User: The target is an aryl carrier domain-containing protein from Mycobacteriales.

Target sequence: MTASQPDSLTVERIRADIAAALDCSVGDLTRQVVLLDCGLDSMRLVMLVEDWRAAGFDVDFFRLSELSTLGEWEDELASLQG

Starting nanobody, numbered sequentially: DVQLVESGGGVVQPGGSLRLSCVASGYTLSQSMIGWYRQAPGKEREKVAHILLDIFIEYADSAKGRFTISRDESKNTVYLQMNSLRPEDTAAYYCRARWLFSRTKYWGQGTLVTVSS

Predicted complex (target, then binder):
């Protein structure tokens, strides 16, 4: 059963979106992954933030741009939903 | 080596305008978040504005509507246009570069802005 409206930005969704944006396997993503090593750059940061904002999440791109690992991104994005 | 050189500060009357420049060397603007910070005597350094890729721009509440940050990649320079200046804008203004996806920061030496009649 699939809902048509966004309910949350789950770890699973975060990793799927990052894997698609960086063209990497979601199975290779762990909390310790350094996102620059997987191909993150300024344009992919823009793409991810704009897509998440369009889905209704109040994402702080300046804050994300300070963080280097997937785990840090997941923690920051989770705090926005609390 | 990464270096940032600020210029354009000076003494102006209230209501006046100044344009600050921050010239970067040792890297390109697209690789970093560039910002302006200021520090008034006896106060903590505070954010004024940040810019990335002409797309992501953020202003402190005190700057909104009066200050404009912009960049010129061909000159590797970021600007802060300050309009409607007030005495409380008196401070040393610093340019800061931060490498994307890192907490490492590089600071310029600052340029002084004094707003007084």
């Amino acid at each position: 059963m699939t809902a048509s409206q966004p309910d949350s930005l789950t770890v699973e969704r975060i990793r799927a979106d990052i894997a698609a944006a960086l063209d990497c396997s979601v199975g290779d993503l762990t909390r310790q992954v350094v996102l620059l090593d997987c191909g993150l750059d300024s344009m992919r940061l823009v793409m991810l933030v704009e897509d998440w904002r369009a889905a209704g999440f109040d994402v702080d791109f300046f804050r994300l741009s300070e963080l280097s690992t997937l785990g840090e991104w997941e923690d920051e994005l989770a705090s926005l939903q609390g | 080596d990464v270096q940032l050189v600020e210029s354009g500060g000076g003494v102006v009357q209230p209501g006046g305008s100044l344009r600050l420049s921050c010239v970067a060397s040792g890297y390109t603007l697209s690789q970093s978040m560039i910002g302006w910070y200021r520090q008034a005597p006896g106060k903590e350094r505070e954010k004024v504005a940040h810019i990335l890729l002409d797309i992501f721009i953020e202003y402190a509440d005190s700057a909104k509507g009066r200050f404009t940050i912009s960049r010129d990649e061909s000159k590797n320079t970021v600007y802060l246009q300050m309009n409607s200046l007030r005495p409380e804008d008196t401070a040393a203004y610093y340019c800061r570069a931060r490498w994307l996806f890192s907490r490492t920061k590089y600071w310029g030496q600052g340029t002084l802005v004094t707003v007084s009649s």

Expert: All structures and outcomes here are predictions rather than measurements, and real binding may differ.

User: The first trial combines Glu58Met in the binder's CDR2 with Leu100Tyr and Phe101Gln in CDR3. What happens?

Expert: Predicted affinity is lower, so the starting design remains the running best. Originally, Glu58 rests against target Phe62 and Leu100 against Ser42, while Phe101 meets target Leu36, Leu40, Asp41, Leu45 and Ser65. The variant has no reliable placement. Polar glutamine probably suits those leucines poorly, though any of the swaps could contribute.

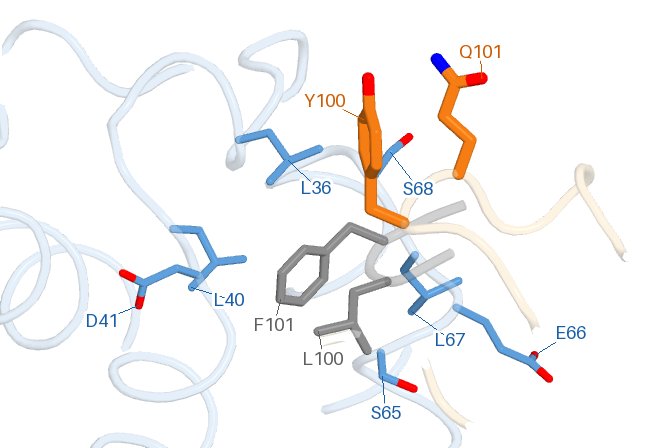
Phe101Gln and Leu100Tyr overlaid on the earlier pose near target Leu36, Leu40 and Ser65, with old side chains gray, new ones orange and target residues blue. Throughout, dashed lines are the polar contacts of just the one model drawn; the discussion ignores those that don't recur across predictions.

User: What about Leu53Ile and Ile57Leu in CDR2, with Arg103Tyr in CDR3?

Expert: These are predicted to impair binding and are dropped. Leu53 lies against target Ser42, Ile57 grazes Phe61 and Phe62, and Arg103 forms a salt bridge with target Glu72 while sitting near the like-charged Arg63. Tyrosine cannot keep that bridge, but with the variant's position uncertain, the cause stays open.

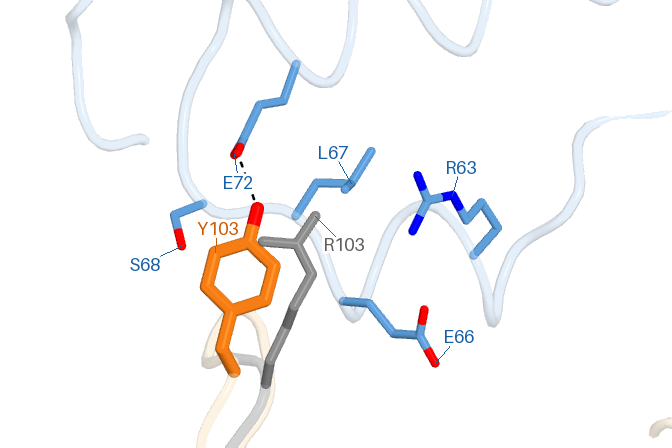
Arg103Tyr beside target Arg63 and Glu72.

User: How do Met33Val in CDR1, Phe56Met in CDR2 and Arg103Pro fare?

Expert: Predicted affinity is much higher, making this the running best. Val33 keeps methionine's contact with target Phe62 but loses Phe61. Phe56 touched target Val46, Val49 and Phe61; Met56 reaches Val46, Glu50, Phe61 and Phe62, perhaps because a flexible chain fits this largely hydrophobic surface better. Pro103 gives up both the salt bridge and the nearby like charge. Binder Ser30 and Gln31 also gain hydrogen bonds to target Ser42. No swap can be credited alone.

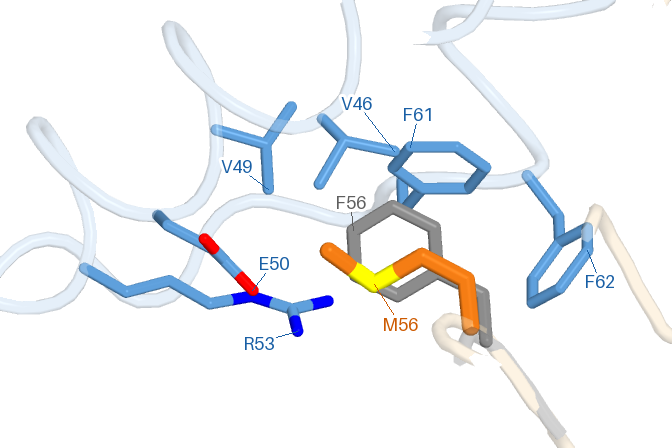
Phe56Met among target Val46, Val49, Glu50, Phe61 and Phe62.

User: And Leu53Phe, with Arg98Gln and Leu100Ile in CDR3?

Expert: The calculation disfavors them, and they are left behind. Phe53 adds target Val46 to its Ser42 contact, and Ile100 adds Asp41. Gln98 still lies against target Glu66 but lacks arginine's hydrogen bonds to Ser65. Binder Arg96 gains a salt bridge with Glu66, while Gln31 loses a bond to Ser42 and Ile55 leaves Val46. These mixed changes offer no clear explanation.

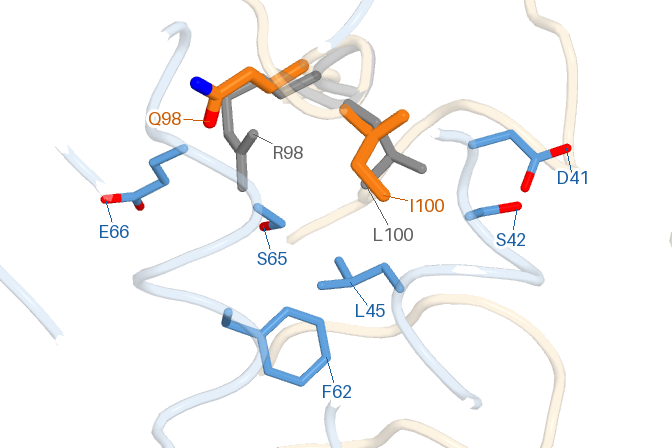
Leu100Ile and Arg98Gln near target Asp41, Ser42, Ser65 and Glu66.

User: What do Met56Ile and Leu100Gly do?

Expert: They are predicted to be severely damaging, so neither is kept. Met56 spans the target's Val46 and Phe61 patch, and Leu100 covers Ser42 and Ser65. No dependable complex emerges afterward. Branched isoleucine may lack methionine's reach, while glycine removes a side chain and may loosen the loop.

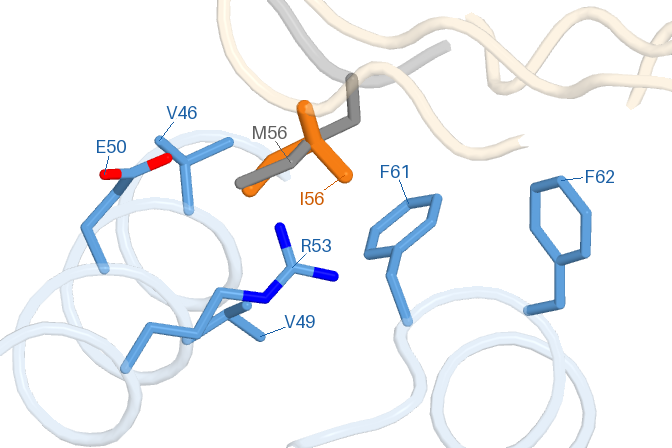
Met56Ile beside target Val46, Glu50, Phe61 and Phe62.

User: Next are Ser30Lys in CDR1, Ile51Val in CDR2 and Arg98Ala.

Expert: This set is predicted to be tolerated, with about the same result, and the running best stays. Lys30 retains the hydrogen bond to target Ser42, which uses the binder's backbone. Val51, like isoleucine, only brushes target Phe62. Ala98 loses the contacts with target Ser65 and Glu66, suggesting that arginine is dispensable here.

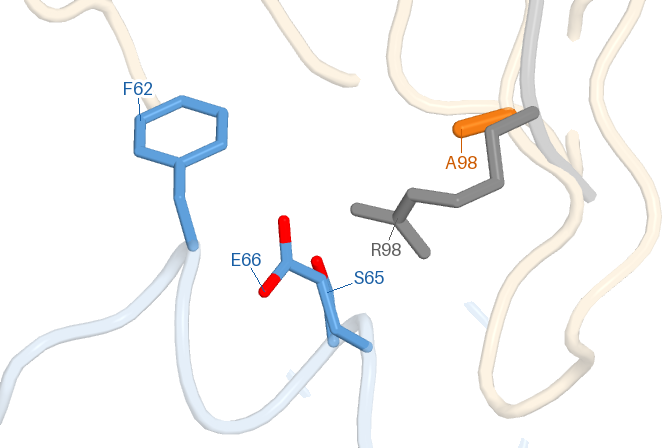
Arg98Ala near target Ser65 and Glu66.

User: How about Arg98Ile with Phe101Glu?

Expert: Predicted affinity is far lower, and the pair is discarded. In the running best, Phe101 nestles among target Leu35, Leu36, Leu40, Leu45 and Trp73, with its backbone bonded to Ser65 and Ser68. The variant cannot be placed with confidence. Burying a charge in that hydrophobic pocket is the likely problem, although isoleucine, which cannot copy Arg98's hydrogen bonds, may contribute.

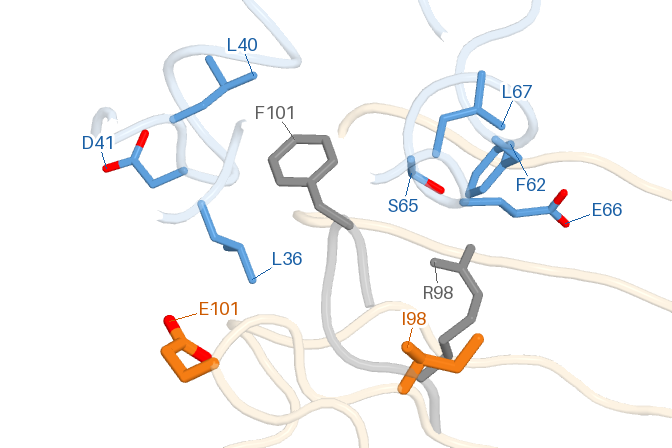
Phe101Glu and Arg98Ile overlaid on the earlier pose near target Leu36, Leu40 and Ser65.

User: And Leu52Lys in CDR2 with Phe101Arg?

Expert: These are predicted to diminish binding sharply and are not retained. Leu52 sits against target Ser42 and Phe61, and Phe101 fills the leucine-lined pocket. The new arrangement is unresolved, but both swaps bring positive charge to hydrophobic surfaces, which probably compensate poorly for the water a charged group must shed.

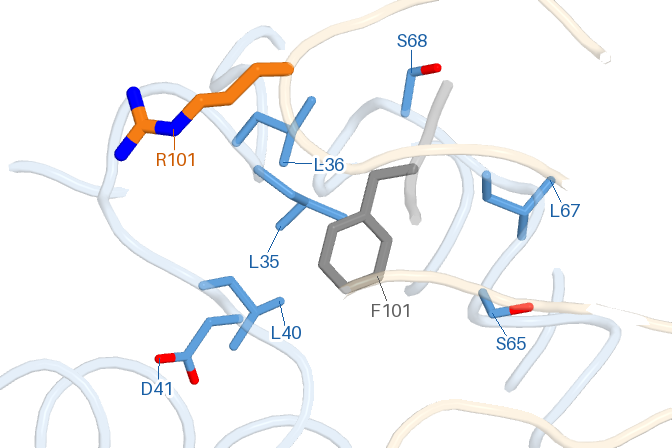
Phe101Arg overlaid on the earlier pose near target Leu35, Leu36 and Leu40.

User: What comes of Arg98Asn and Trp99Lys, both in CDR3?

Expert: The calculation favors this pair, which becomes the running best. Asn98 loses the bonds to target Ser65 and only skims Phe62 and Glu66. Lys99 gives up tryptophan's contact with target Leu36 and grazes Ser65. Elsewhere, binder Val33 gains target Phe61 and Leu52 gains Leu45 and Val46, while Met56 and Glu58 leave Phe62. The swapped residues' contacts do not explain the gain; the binder may simply seat better.

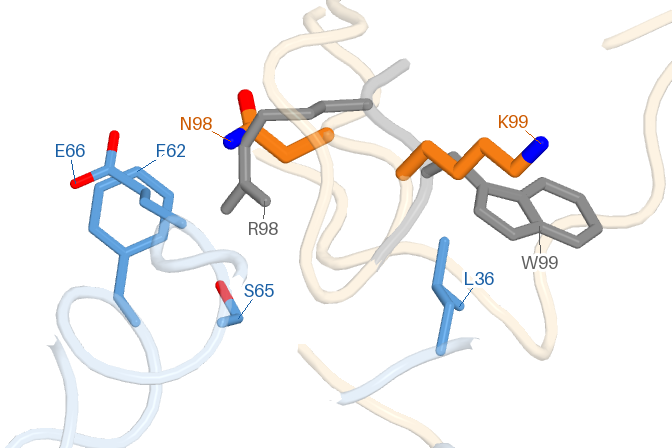
Arg98Asn and Trp99Lys near target Leu36, Phe62, Ser65 and Glu66.

User: What about Ser30Asn, with Lys105Pro in CDR3?

Expert: They are predicted to improve binding, and both join the running best. Asn30 preserves the backbone bond to target Ser42, and Pro105 loses lysine's faint contact with Glu66. Binder Asn98 now hydrogen-bonds to target Ser65, and Leu100 takes over the Asp41 contact from Phe101. Proline may steady CDR3 in a useful shape, though its effect is not isolated.

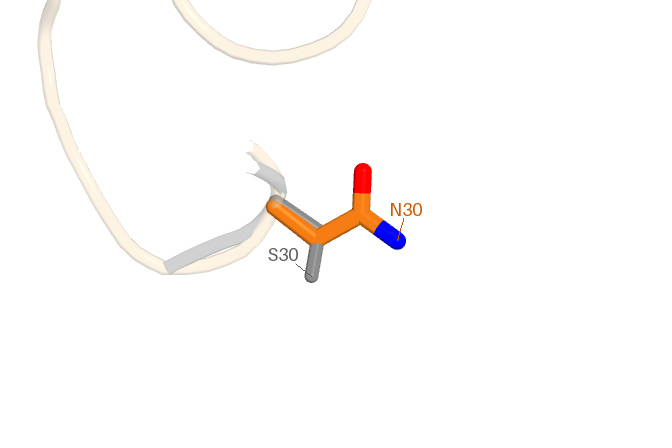
Ser30Asn, with no target residue close enough to be drawn.

User: Now Leu52Glu, Asn98Pro and Phe101Arg?

Expert: The calculation strongly disfavors this trial, leaving the running best unchanged. Leu52 contacts target Leu45, Val46 and Phe61, Asn98 bonds to Ser65, and Phe101 occupies the pocket. No trustworthy pose is found for the variant. Charges again replace hydrophobic side chains, a plausible cause, and proline cannot supply asparagine's side-chain hydrogen bonds.

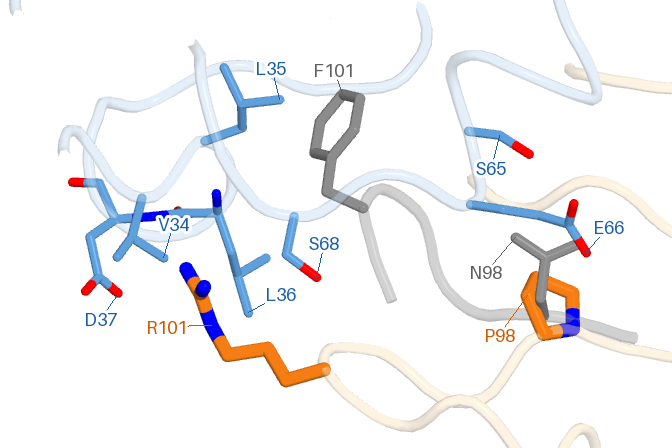
Phe101Arg and Asn98Pro overlaid on the earlier pose near target Leu35, Leu36 and Ser65.

User: How do Asn30His, Leu100Pro and, in CDR3, Ser102Thr compare?

Expert: Predicted affinity is much lower, so they are set aside. His30 loses the bond to target Ser42. Leu100 lay against target Asp41, Ser42 and Ser65, whereas proline makes only glancing contact. Thr102 lacks serine's backbone bond to target Ser65, and binder Asn98 also loses a bond there. Proline and branched threonine may distort the loop that pairs with the target's backbone.

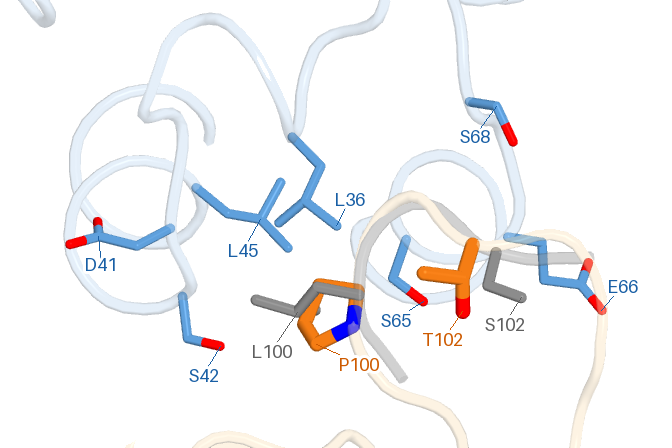
Leu100Pro and Ser102Thr near target Asp41, Ser42 and Ser65.

User: And Leu53Met, Met56Tyr and Ser102Asn?

Expert: These are predicted to impair binding greatly and are not adopted. Met53 loses leucine's hold on target Ser42 and Met43. Tyr56 hydrogen-bonds to target Arg53 and touches Phe61 and Phe62, but leaves Val46, Val49 and Glu50. Asn102 loses the backbone bond to Ser65, and binder Asn30 and Gln31 lose their bonds to Ser42. Even a new salt bridge from binder Glu58 to target Arg53 apparently cannot compensate.

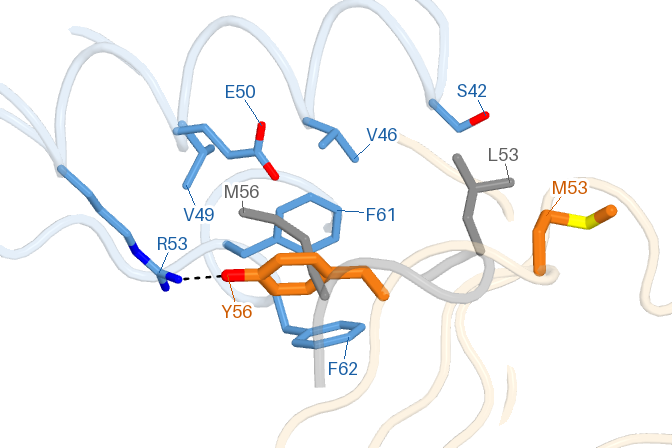
Met56Tyr and Leu53Met near target Ser42, Val46, Arg53 and Phe61.

User: What happens with Ser32Leu and Ile34Met in CDR1, plus Phe101Leu?

Expert: The combination is predicted to be advantageous and becomes the running best. Positions 32 and 34 have no stable target contact before or after. Leu101 loses target Leu45 but keeps Leu35, Leu36, Leu40 and Trp73, along with the backbone bonds to Ser65 and Ser68. Binder Gln31 loses its bonds to Ser42, and Val33 leaves Phe61. The pocket seems not to require an aromatic ring, but the contacts leave the gain unexplained.

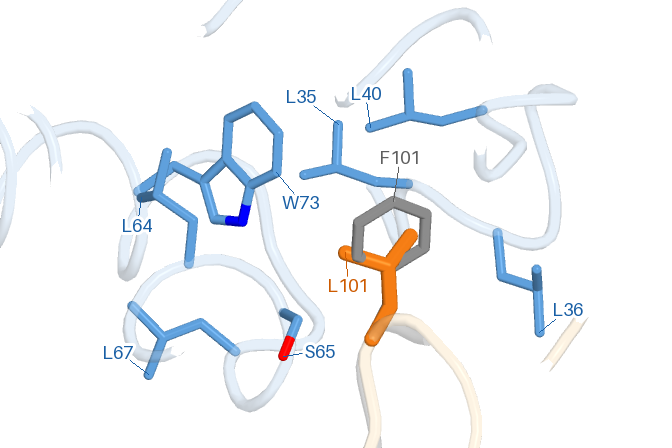
Phe101Leu among target Leu35, Leu36, Leu40 and Trp73.

User: What about Leu53Pro with Lys99Asn?

Expert: Predicted affinity is far lower, and neither swap is kept. Pro53 loses target Ser42 and Met43, while Asn99 brushes Ser65 just as lysine does. Despite some gains elsewhere, binder Asn30 loses Ser42, Leu52 loses Val46 and Ile55 loses Met43. That pattern suggests proline disturbs how CDR2 sits on this helix.

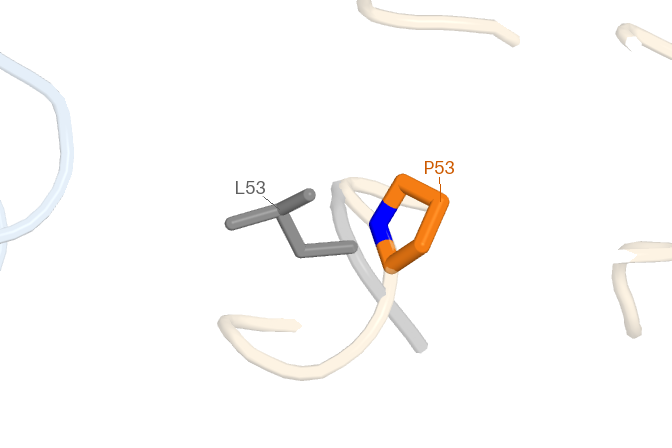
Leu53Pro, with the old binder overlaid on the new pose and no target residue close enough to be drawn.

User: And Asn30Asp, Glu58Asp and Lys99Pro?

Expert: They are predicted to diminish binding, so the running best stands. Asp30 keeps the backbone bond to target Ser42. Asp58, like glutamate, touches target Phe61 near the like-charged Asp60, and Pro99 still grazes Ser65. Binder Asn98 loses a hydrogen bond to Ser65, possibly through its new proline neighbor, but the contacts otherwise reveal little.

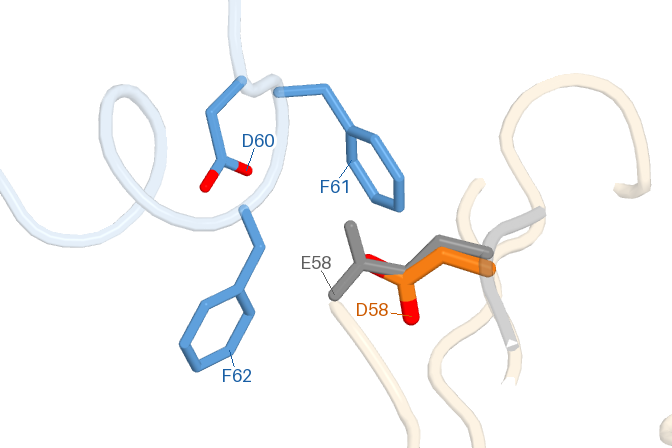
Glu58Asp beside target Asp60, Phe61 and Phe62.

User: Which design is best overall?

Expert: The one from trial 14, which the calculation strongly favors over the start, with a confidently modelled interface. It carries Ser30Asn, Ser32Leu, Met33Val, Ile34Met, Phe56Met, Arg98Asn, Trp99Lys, Phe101Leu, Arg103Pro and Lys105Pro.

Its sequence is: DVQLVESGGGVVQPGGSLRLSCVASGYTLNQLVMGWYRQAPGKEREKVAHILLDIMIEYADSAKGRFTISRDESKNTVYLQMNSLRPEDTAAYYCRANKLLSPTPYWGQGTLVTVSS

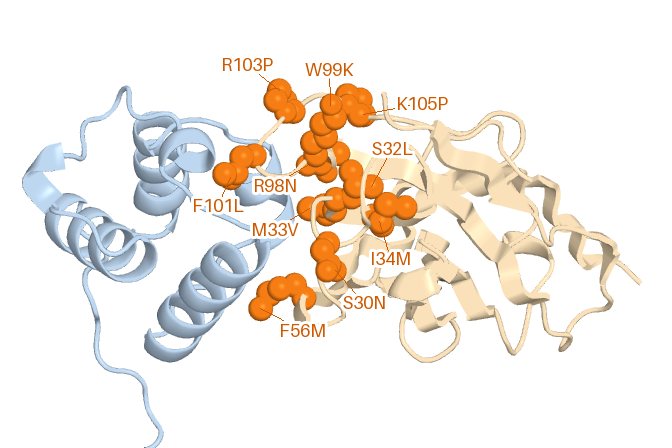
The final complex, with the target pale blue, the binder pale orange and side chains that differ from the start as orange spheres.

User: What does this target want from a binder?

Expert: The predictions favor hydrophobic side chains at two sites. Binder position 101 suits leucine or phenylalanine in the pocket formed by target Leu35, Leu36, Leu40 and Trp73. In CDR2, Leu52, Leu53, Ile55 and flexible Met56 cover the surface around target Met43, Val46, Val49 and Phe61, with binder Val33 and His50 against Phe62.

Polar contacts frame these sites. The backbones of binder residues 101 and 102 pair with target Ser65, and that of residue 30 bonds to Ser42. Leucine is favored at 100 and serine at 102. Binder Asn98 also bonds to Ser65, though that position appears more forgiving, and Arg96 forms a salt bridge with target Glu66.

The predictions disfavor designs with charge at 52 or 101, glutamine at 101, or replacements for Leu53, Leu100 or Ser102. Proline appears in favored designs at 103 and 105, away from the contacts, but only in disfavored ones at 53 and 98 to 100. Since every trial combines swaps, these individual preferences remain inferences.